# Mutations at the interface of a minibinder with a DUF4280 protein

The target is a bacterial DUF4280 domain-containing protein, and the sequence used here may represent just one domain of it.

Target sequence: MGDLLNASSTLMCPHGGMVTVSPANSKVTVGGGPVVLDSDTFTIGGCAFMLGPNPHPCLQVQWMSTVLQSSCDGSKPLSMDSVGMCKAGDGAVQGTVMIQATQAQVSGL

Starting minibinder, 75 residues: GSARIERVAELFLMAYKYLMRKAAPEFSRRQLRRLMFEFNHALLAYLSGRDVQRISEAELERFVDDLIERFRARQ

Here is the predicted structure of the unmutated complex.
Amino acid sequence: MGDLLNASSTLMCPHGGMVTVSPANSKVTVGGGPVVLDSDTFTIGGCAFMLGPNPHPCLQVQWMSTVLQSSCDGSKPLSMDSVGMCKAGDGAVQGTVMIQATQAQVSGL
Amino acid sequence: GSARIERVAELFLMAYKYLMRKAAPEFSRRQLRRLMFEFNHALLAYLSGRDVQRISEAELERFVDDLIERFRARQ
């Protein structure tokens, strides 16, 4: 199990884009900030990916736990072991989220 | 369009699950982060220009095995 992610965790796409959660919906805190859930909205800003000569930035994250769950499952906490697909505006997968830093106090389930 | 995008996402999921099953027992967290960075770029390049509907699971697993082997050699 990996350490849980919170709203202050540093997440990036593989092309240097920064991942932001807004809002973090959990009432549970870890490491001084709310735990982030796979159902929260994660957007990517500043991705420099080019498809040929054209900018084709990663814009959003889809977490694998949301794809693998049944449609009626509840939201799950994210951790250092979570896998997110970085997707462009047309839905194309362009890599996975790079989790650079998180809190060190609480491991995920 | 849409069919290619869906298949690429499917291939990423399949490749990632295989990669982690094979590599997670062997490498530290720091090593896995570096491997994941290489995987992201290598798989995107591998899929570029290919007919993704024709890529088999076995071919994808061979790609991942080769990636792990090259990564291991540099550790």

The site consists largely of loops, including target P14, F49, M64 and the stretch from G91 to T96, together with strand residues such as V83 and M98. It offers mainly nonpolar side chains and exposed backbone. The starting binder meets it with I5, F12, L13 and Y16 on helix 1, and R29, M36, F37, N40, H41 and L44 on helix 2.

Every structure and every verdict on binding comes from computational prediction, not measurement. Each design is compared with its parent, the best design up to that point.

## Design 1: I5A and F12Q

With I5A and F12Q, predicted affinity falls. In the parent, binder I5 rests against target D90, G91 and A92, while F12 covers V93 and G95. The variant cannot be placed reliably on the target. Loss of nonpolar surface from helix 1 is a plausible cause, but the mutations' effects cannot be separated.

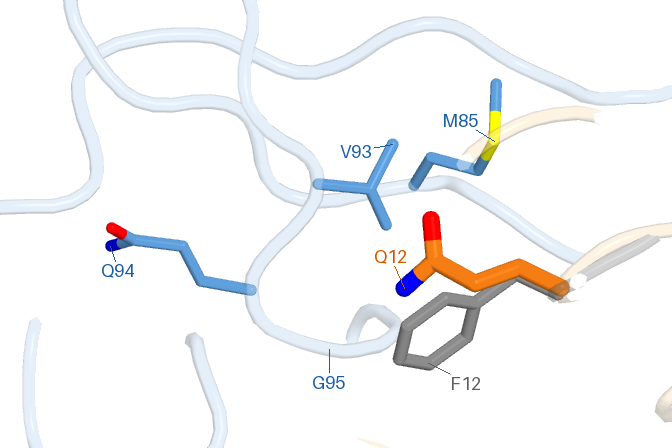
F12Q overlaid on the parent's pose, with the old side chain gray, the new one orange, and target M85, V93, Q94 and G95 blue. Only one of the repeated predictions is pictured each time, with dashes for its possible hydrogen bonds; a bond that most other predictions lack is treated as absent in the text.

## Design 2: I5T and N40D

Combining I5T with N40D is expected to give a weaker binder. The parent's N40 lies against target P14, G95 and T96, hydrogen bonding to both the backbone and side chain of T96. Aspartate adds charge and lacks the amide's donor group, which may disrupt this arrangement. However, no dependable complex emerges, and the smaller, more polar T5 may contribute.

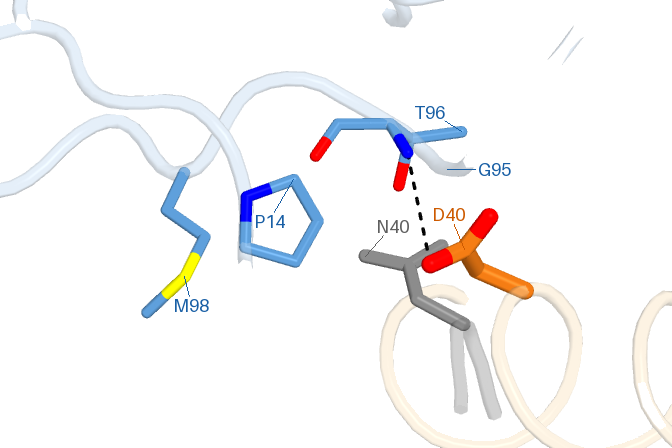
N40D beside target P14, G95, T96 and M98.

## Design 3: Y16R and H41E

Y16R and H41E leave predicted affinity about the same and are not kept. Binder R16 contacts target V83 as tyrosine did, perhaps through its aliphatic stem. Binder E41 only grazes P14, which histidine lay against, and N40 loses its contact with target G95.

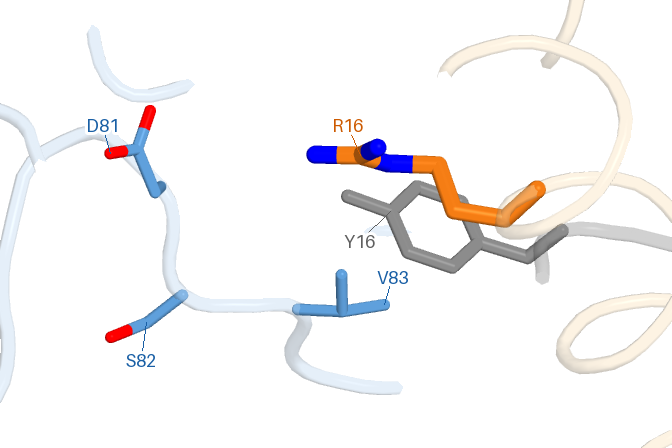
Y16R near target D81, S82 and V83.

## Design 4: R33M

Predicted affinity rises sharply with R33M, and this design becomes the parent. Arginine at this helix 2 position makes only marginal contact with target M80, M98 and I99, whereas methionine settles against M98 and Q100. A flexible, uncharged side chain probably suits this largely nonpolar strand surface.

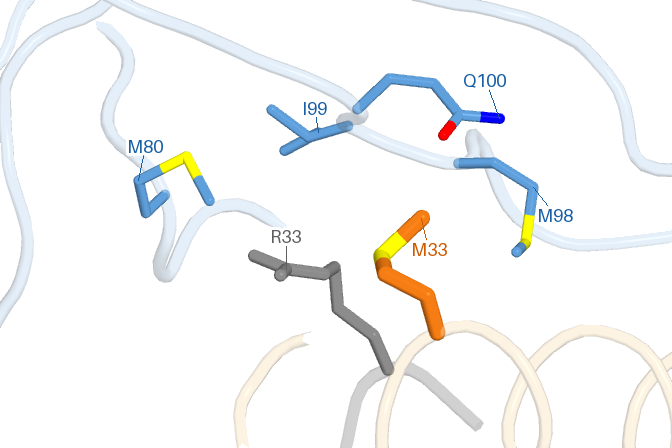
R33M with target M80, M98, I99 and Q100.

## Design 5: Y16W and L44D

The design carrying Y16W and L44D is expected to be a much weaker binder. Binder W16 retains the contact with target V83 but loses T96, and D44 retains F49 but loses Q94. Placing a carboxylate against a phenyl ring is probably costly, although the bulkier tryptophan could also matter.

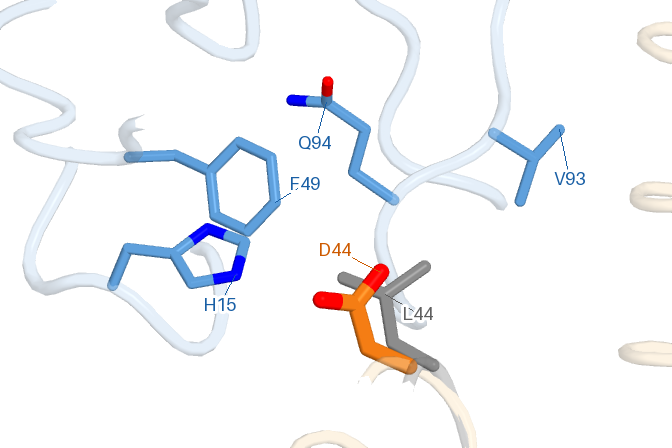
L44D among target H15, F49, V93 and Q94.

## Design 6: I5P and E61R

I5P with E61R is expected to make a stronger binder, and both mutations are carried forward. Binder P5 keeps contact with target G91 but gives up A92, while target M85 now meets binder A9 instead of L13. Position 61, on helix 3, has no persistent target contact before or after. Proline may adjust the start of helix 1, but the contacts do not establish which mutation helps.

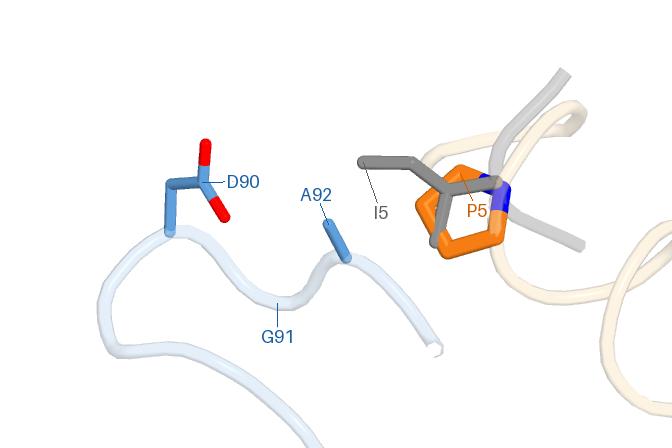
I5P next to target D90, G91 and A92.

## Design 7: M33R and N40D

Together, M33R and N40D lower predicted affinity greatly. The parent's M33 engages target M98 and Q100, and its N40 hydrogen bonds to T96. With charges at both positions, the binder has no reliable placement. The result echoes design 2, which also contains N40D, although neither isolates it.

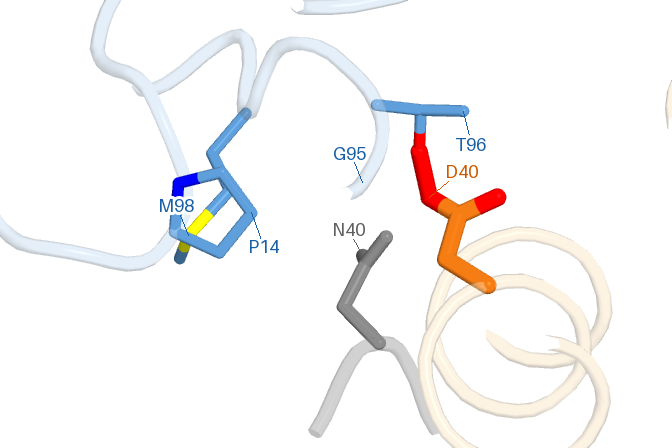
N40D with target P14, G95, T96 and M98.

## Design 8: N40Q

N40Q alone makes predicted affinity fall steeply. Glutamine keeps the amide but adds a methylene group, and the binding geometry becomes uncertain. This suggests that the fit against target P14, G95 and T96 depends on the exact reach of asparagine.

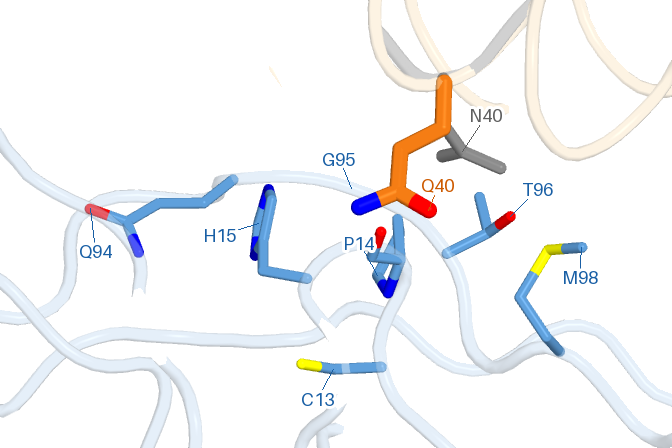
N40Q overlaid on the parent's pose, near target P14, H15, G95 and T96.

## Design 9: H41I

Predicted affinity is essentially unchanged by H41I, so the parent stays. Binder H41 hydrogen bonds to the backbone of target P14, whereas isoleucine only brushes P14 and H15. Binder F37 gains contact with P14, so the lost bond may be either unimportant or compensated.

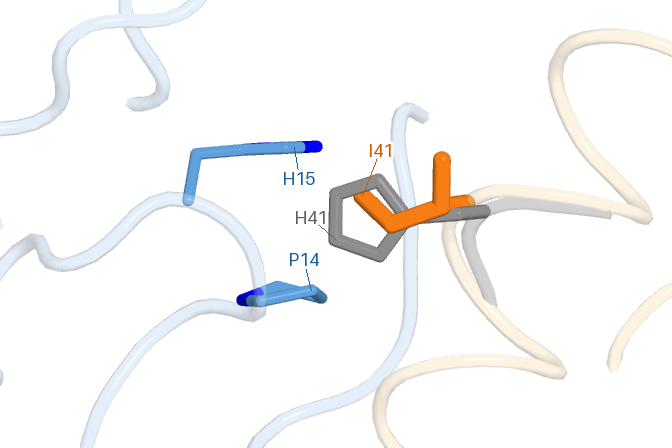
H41I beside target P14 and H15.

## Design 10: F37I and N40S

A much weaker binder is expected from F37I and N40S. In the parent, F37 makes only light contact with target P14 and M98, while N40 is closely engaged with T96. Serine may be too short to reproduce those hydrogen bonds, but there is no trustworthy model of the variant, and a cost from F37I cannot be excluded.

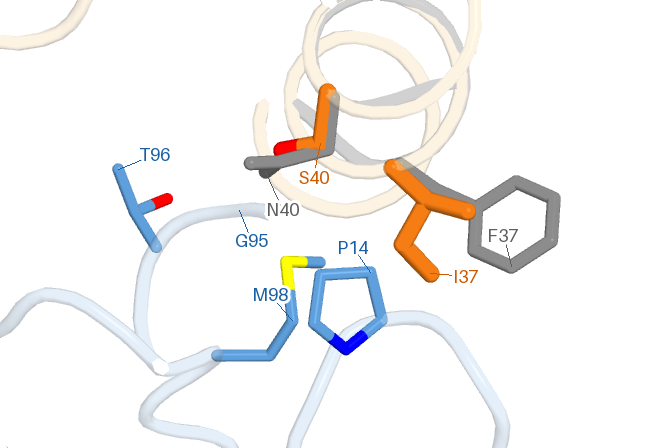
N40S and F37I overlaid on the parent's pose, with target P14, G95, T96 and M98.

## Design 11: P5N and L13A

Predicted affinity falls with P5N and L13A. Binder N5 replaces proline's packing against target G91 with a hydrogen bond to its backbone. Binder A13 loses leucine's contacts with M64 and V83 and scarcely reaches M85, which may leave a hydrophobic patch poorly covered.

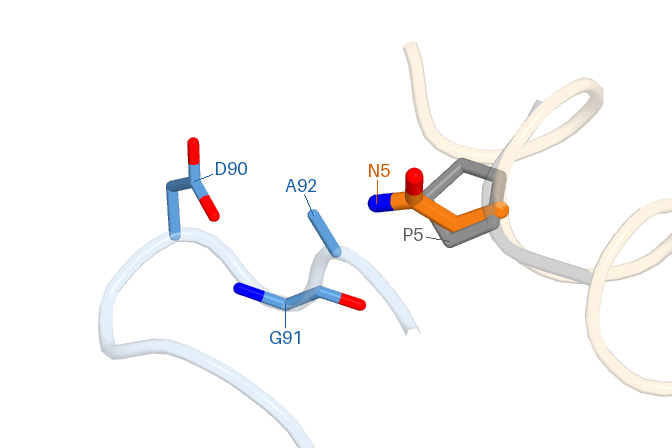
P5N alongside target D90, G91 and A92.

## Design 12: M36G

M36G makes little difference to predicted affinity and is not retained. Removing the side chain nearly abolishes this position's contact with target M98, while binder A9 gains M64 and F37 gains P14. M36 may be dispensable because binder M33 also covers M98.

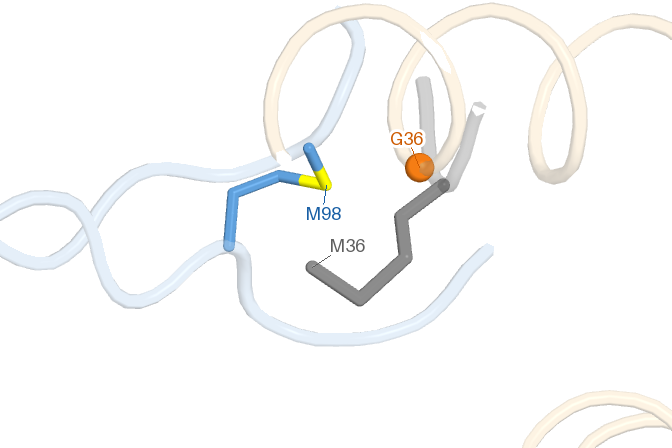
M36G opposite target M98.

## Design 13: M33R

On its own, M33R leaves predicted affinity roughly level, and the parent keeps methionine. Arginine holds the contact with target Q100 but loses M98, and binder N40 loses G95. The contacts do not explain why this reversal costs so little after the large gain in design 4, though the background now includes P5 and R61. The result does implicate N40D, alone or in combination, in the decline of design 7.

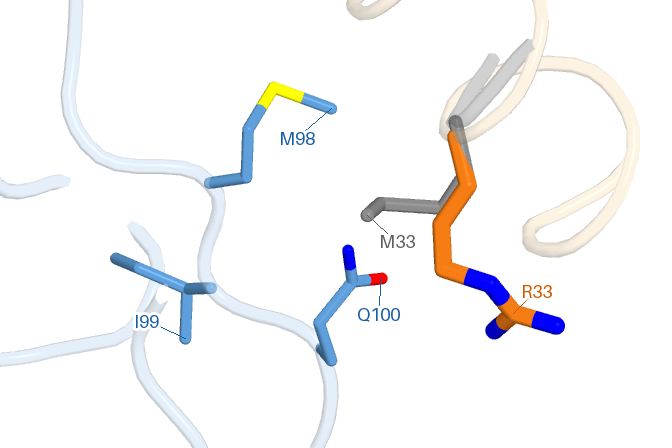
M33R by target M98, I99 and Q100.

## Design 14: F12P

F12P is expected to weaken binding severely. The parent's phenylalanine spans target M85, V93, G95 and T96, whereas the variant finds no well-defined position. Proline removes the aromatic surface and probably also distorts helix 1, since it cannot donate a backbone hydrogen bond.

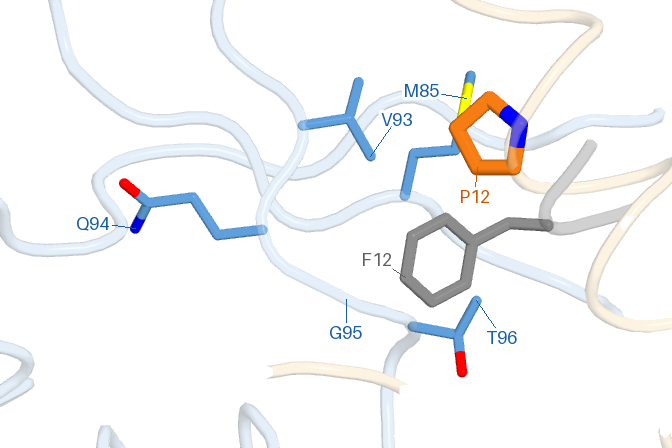
F12P with target M85, V93, Q94, G95 and T96.

## Design 15: V8F and N40S

With V8F and N40S, the design is expected to be a weaker binder. It adopts a different pose, in which binder position 8 moves from target V93 to V83 and T96. Binder S40 contacts V93 and hydrogen bonds to its backbone, in place of asparagine's interactions with P14, G95 and T96. The new contacts apparently do not make up for the old ones.

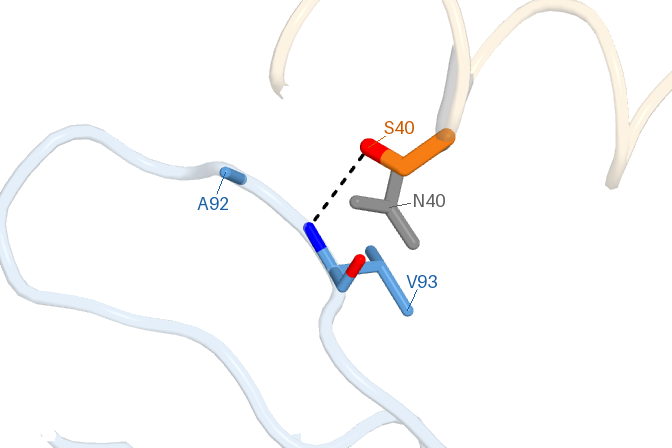
N40S near target A92 and V93, with the parent overlaid on the new pose.

## Design 16: N40H and L44S

N40H and L44S bring a large fall in predicted affinity. No credible complex is obtained, so any explanation rests on the parent. Histidine may be too bulky for asparagine's place beside target T96, and serine offers little of the nonpolar surface that leucine presents to F49 and Q94.

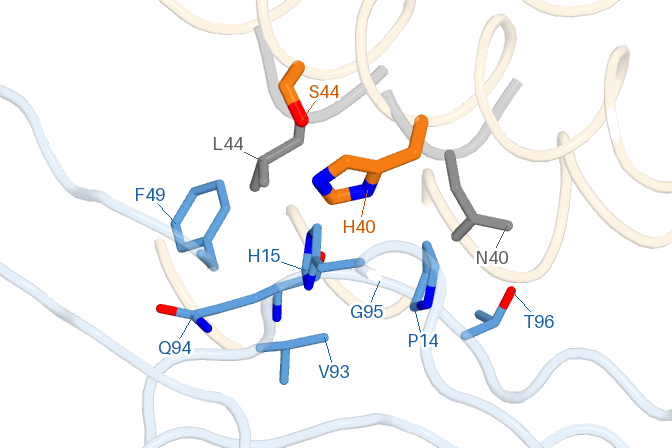
N40H and L44S amid target P14, F49, Q94, G95 and T96.

## Design 17: P5N and V8T

Predicted affinity holds about steady with P5N and V8T, and neither is adopted. Binder N5 lies against target G91 and hydrogen bonds to its backbone. Binder T8, similar in shape to valine, preserves the V93 contact, although A9 loses M85. Tolerance of P5N here suggests that L13A is the costly mutation in design 11.

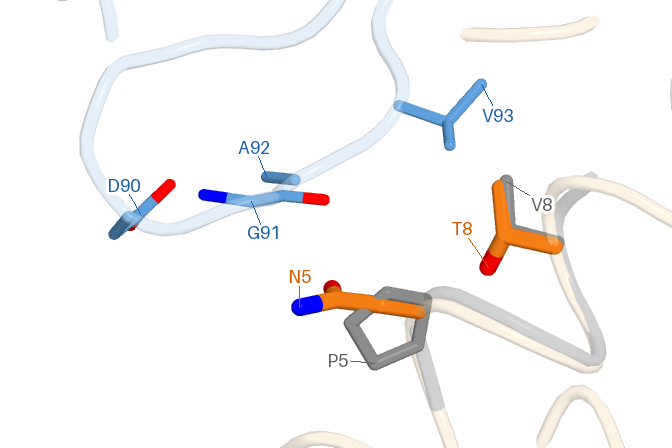
P5N and V8T along target D90, G91, A92 and V93.

## Design 18: R29A and N40E

R29A paired with N40E is expected to yield a far weaker binder. The parent's R29 only skims target M80 and I99, and the variant's placement is unresolved. Glutamate combines glutamine's length with aspartate's charge, so disruption around target T96 is plausible, although R29A is not tested separately.

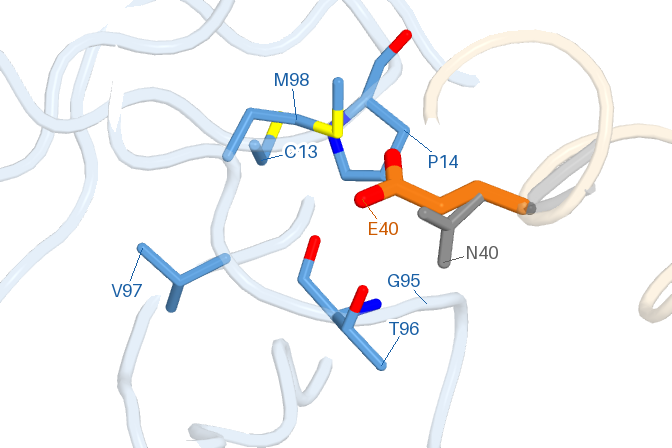
N40E overlaid on the parent's pose, beside target P14, G95, T96 and M98.

## Design 19: F37Y

F37Y has no appreciable effect on predicted affinity, and the parent stands. Both rings make only glancing contact with target P14 and M98, and the added hydroxyl appears to gain no useful partner.

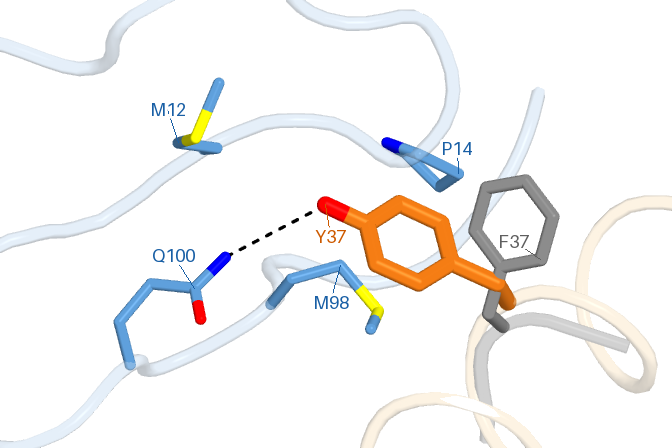
F37Y near target M12, P14, M98 and Q100.

## The final design: I5P, R33M and E61R

Design 6 is the best overall. It carries I5P, R33M and E61R, has a confidently modelled interface, and is expected to be a much stronger binder than the starting design.

Final sequence: GSARPERVAELFLMAYKYLMRKAAPEFSRRQLMRLMFEFNHALLAYLSGRDVQRISEAELRRFVDDLIERFRARQ

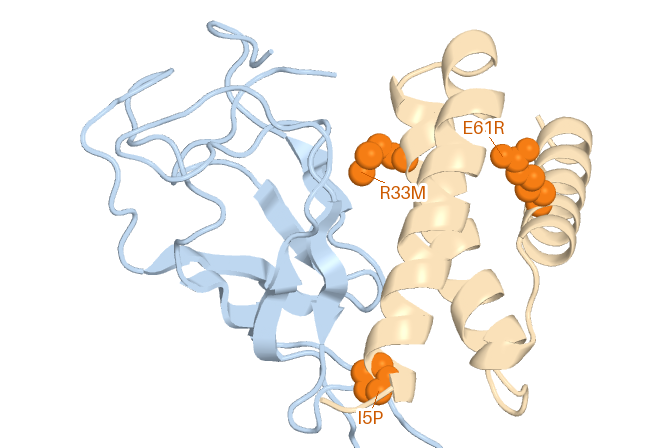
The final complex, with the target pale blue, the binder pale orange, and the side chains from I5P, R33M and E61R as orange spheres.

## What the target wants from a binder

The predictions most consistently favor asparagine at binder position 40, where a short, neutral amide fits against target P14 and G95 and hydrogen bonds to T96. Every design replacing it fares worse, although only N40Q is tested alone.

Around it, they favor substantial hydrophobic side chains on the binder: F12 over target M85, V93, G95 and T96, L13 against M64 and V83, and L44 against F49 and Q94. The evidence for both leucines comes from paired mutations. Methionine is favored at position 33, facing target M98 and Q100, though its advantage depends on the background. P5 and R61 are favored as a pair, while positions 8, 16, 36, 37 and 41 each tolerate at least one substitution.

The predictions argue against changing the length or charge of residue 40 and against proline at position 12. More tentatively, they disfavor shortening L13 or making L44 polar or charged.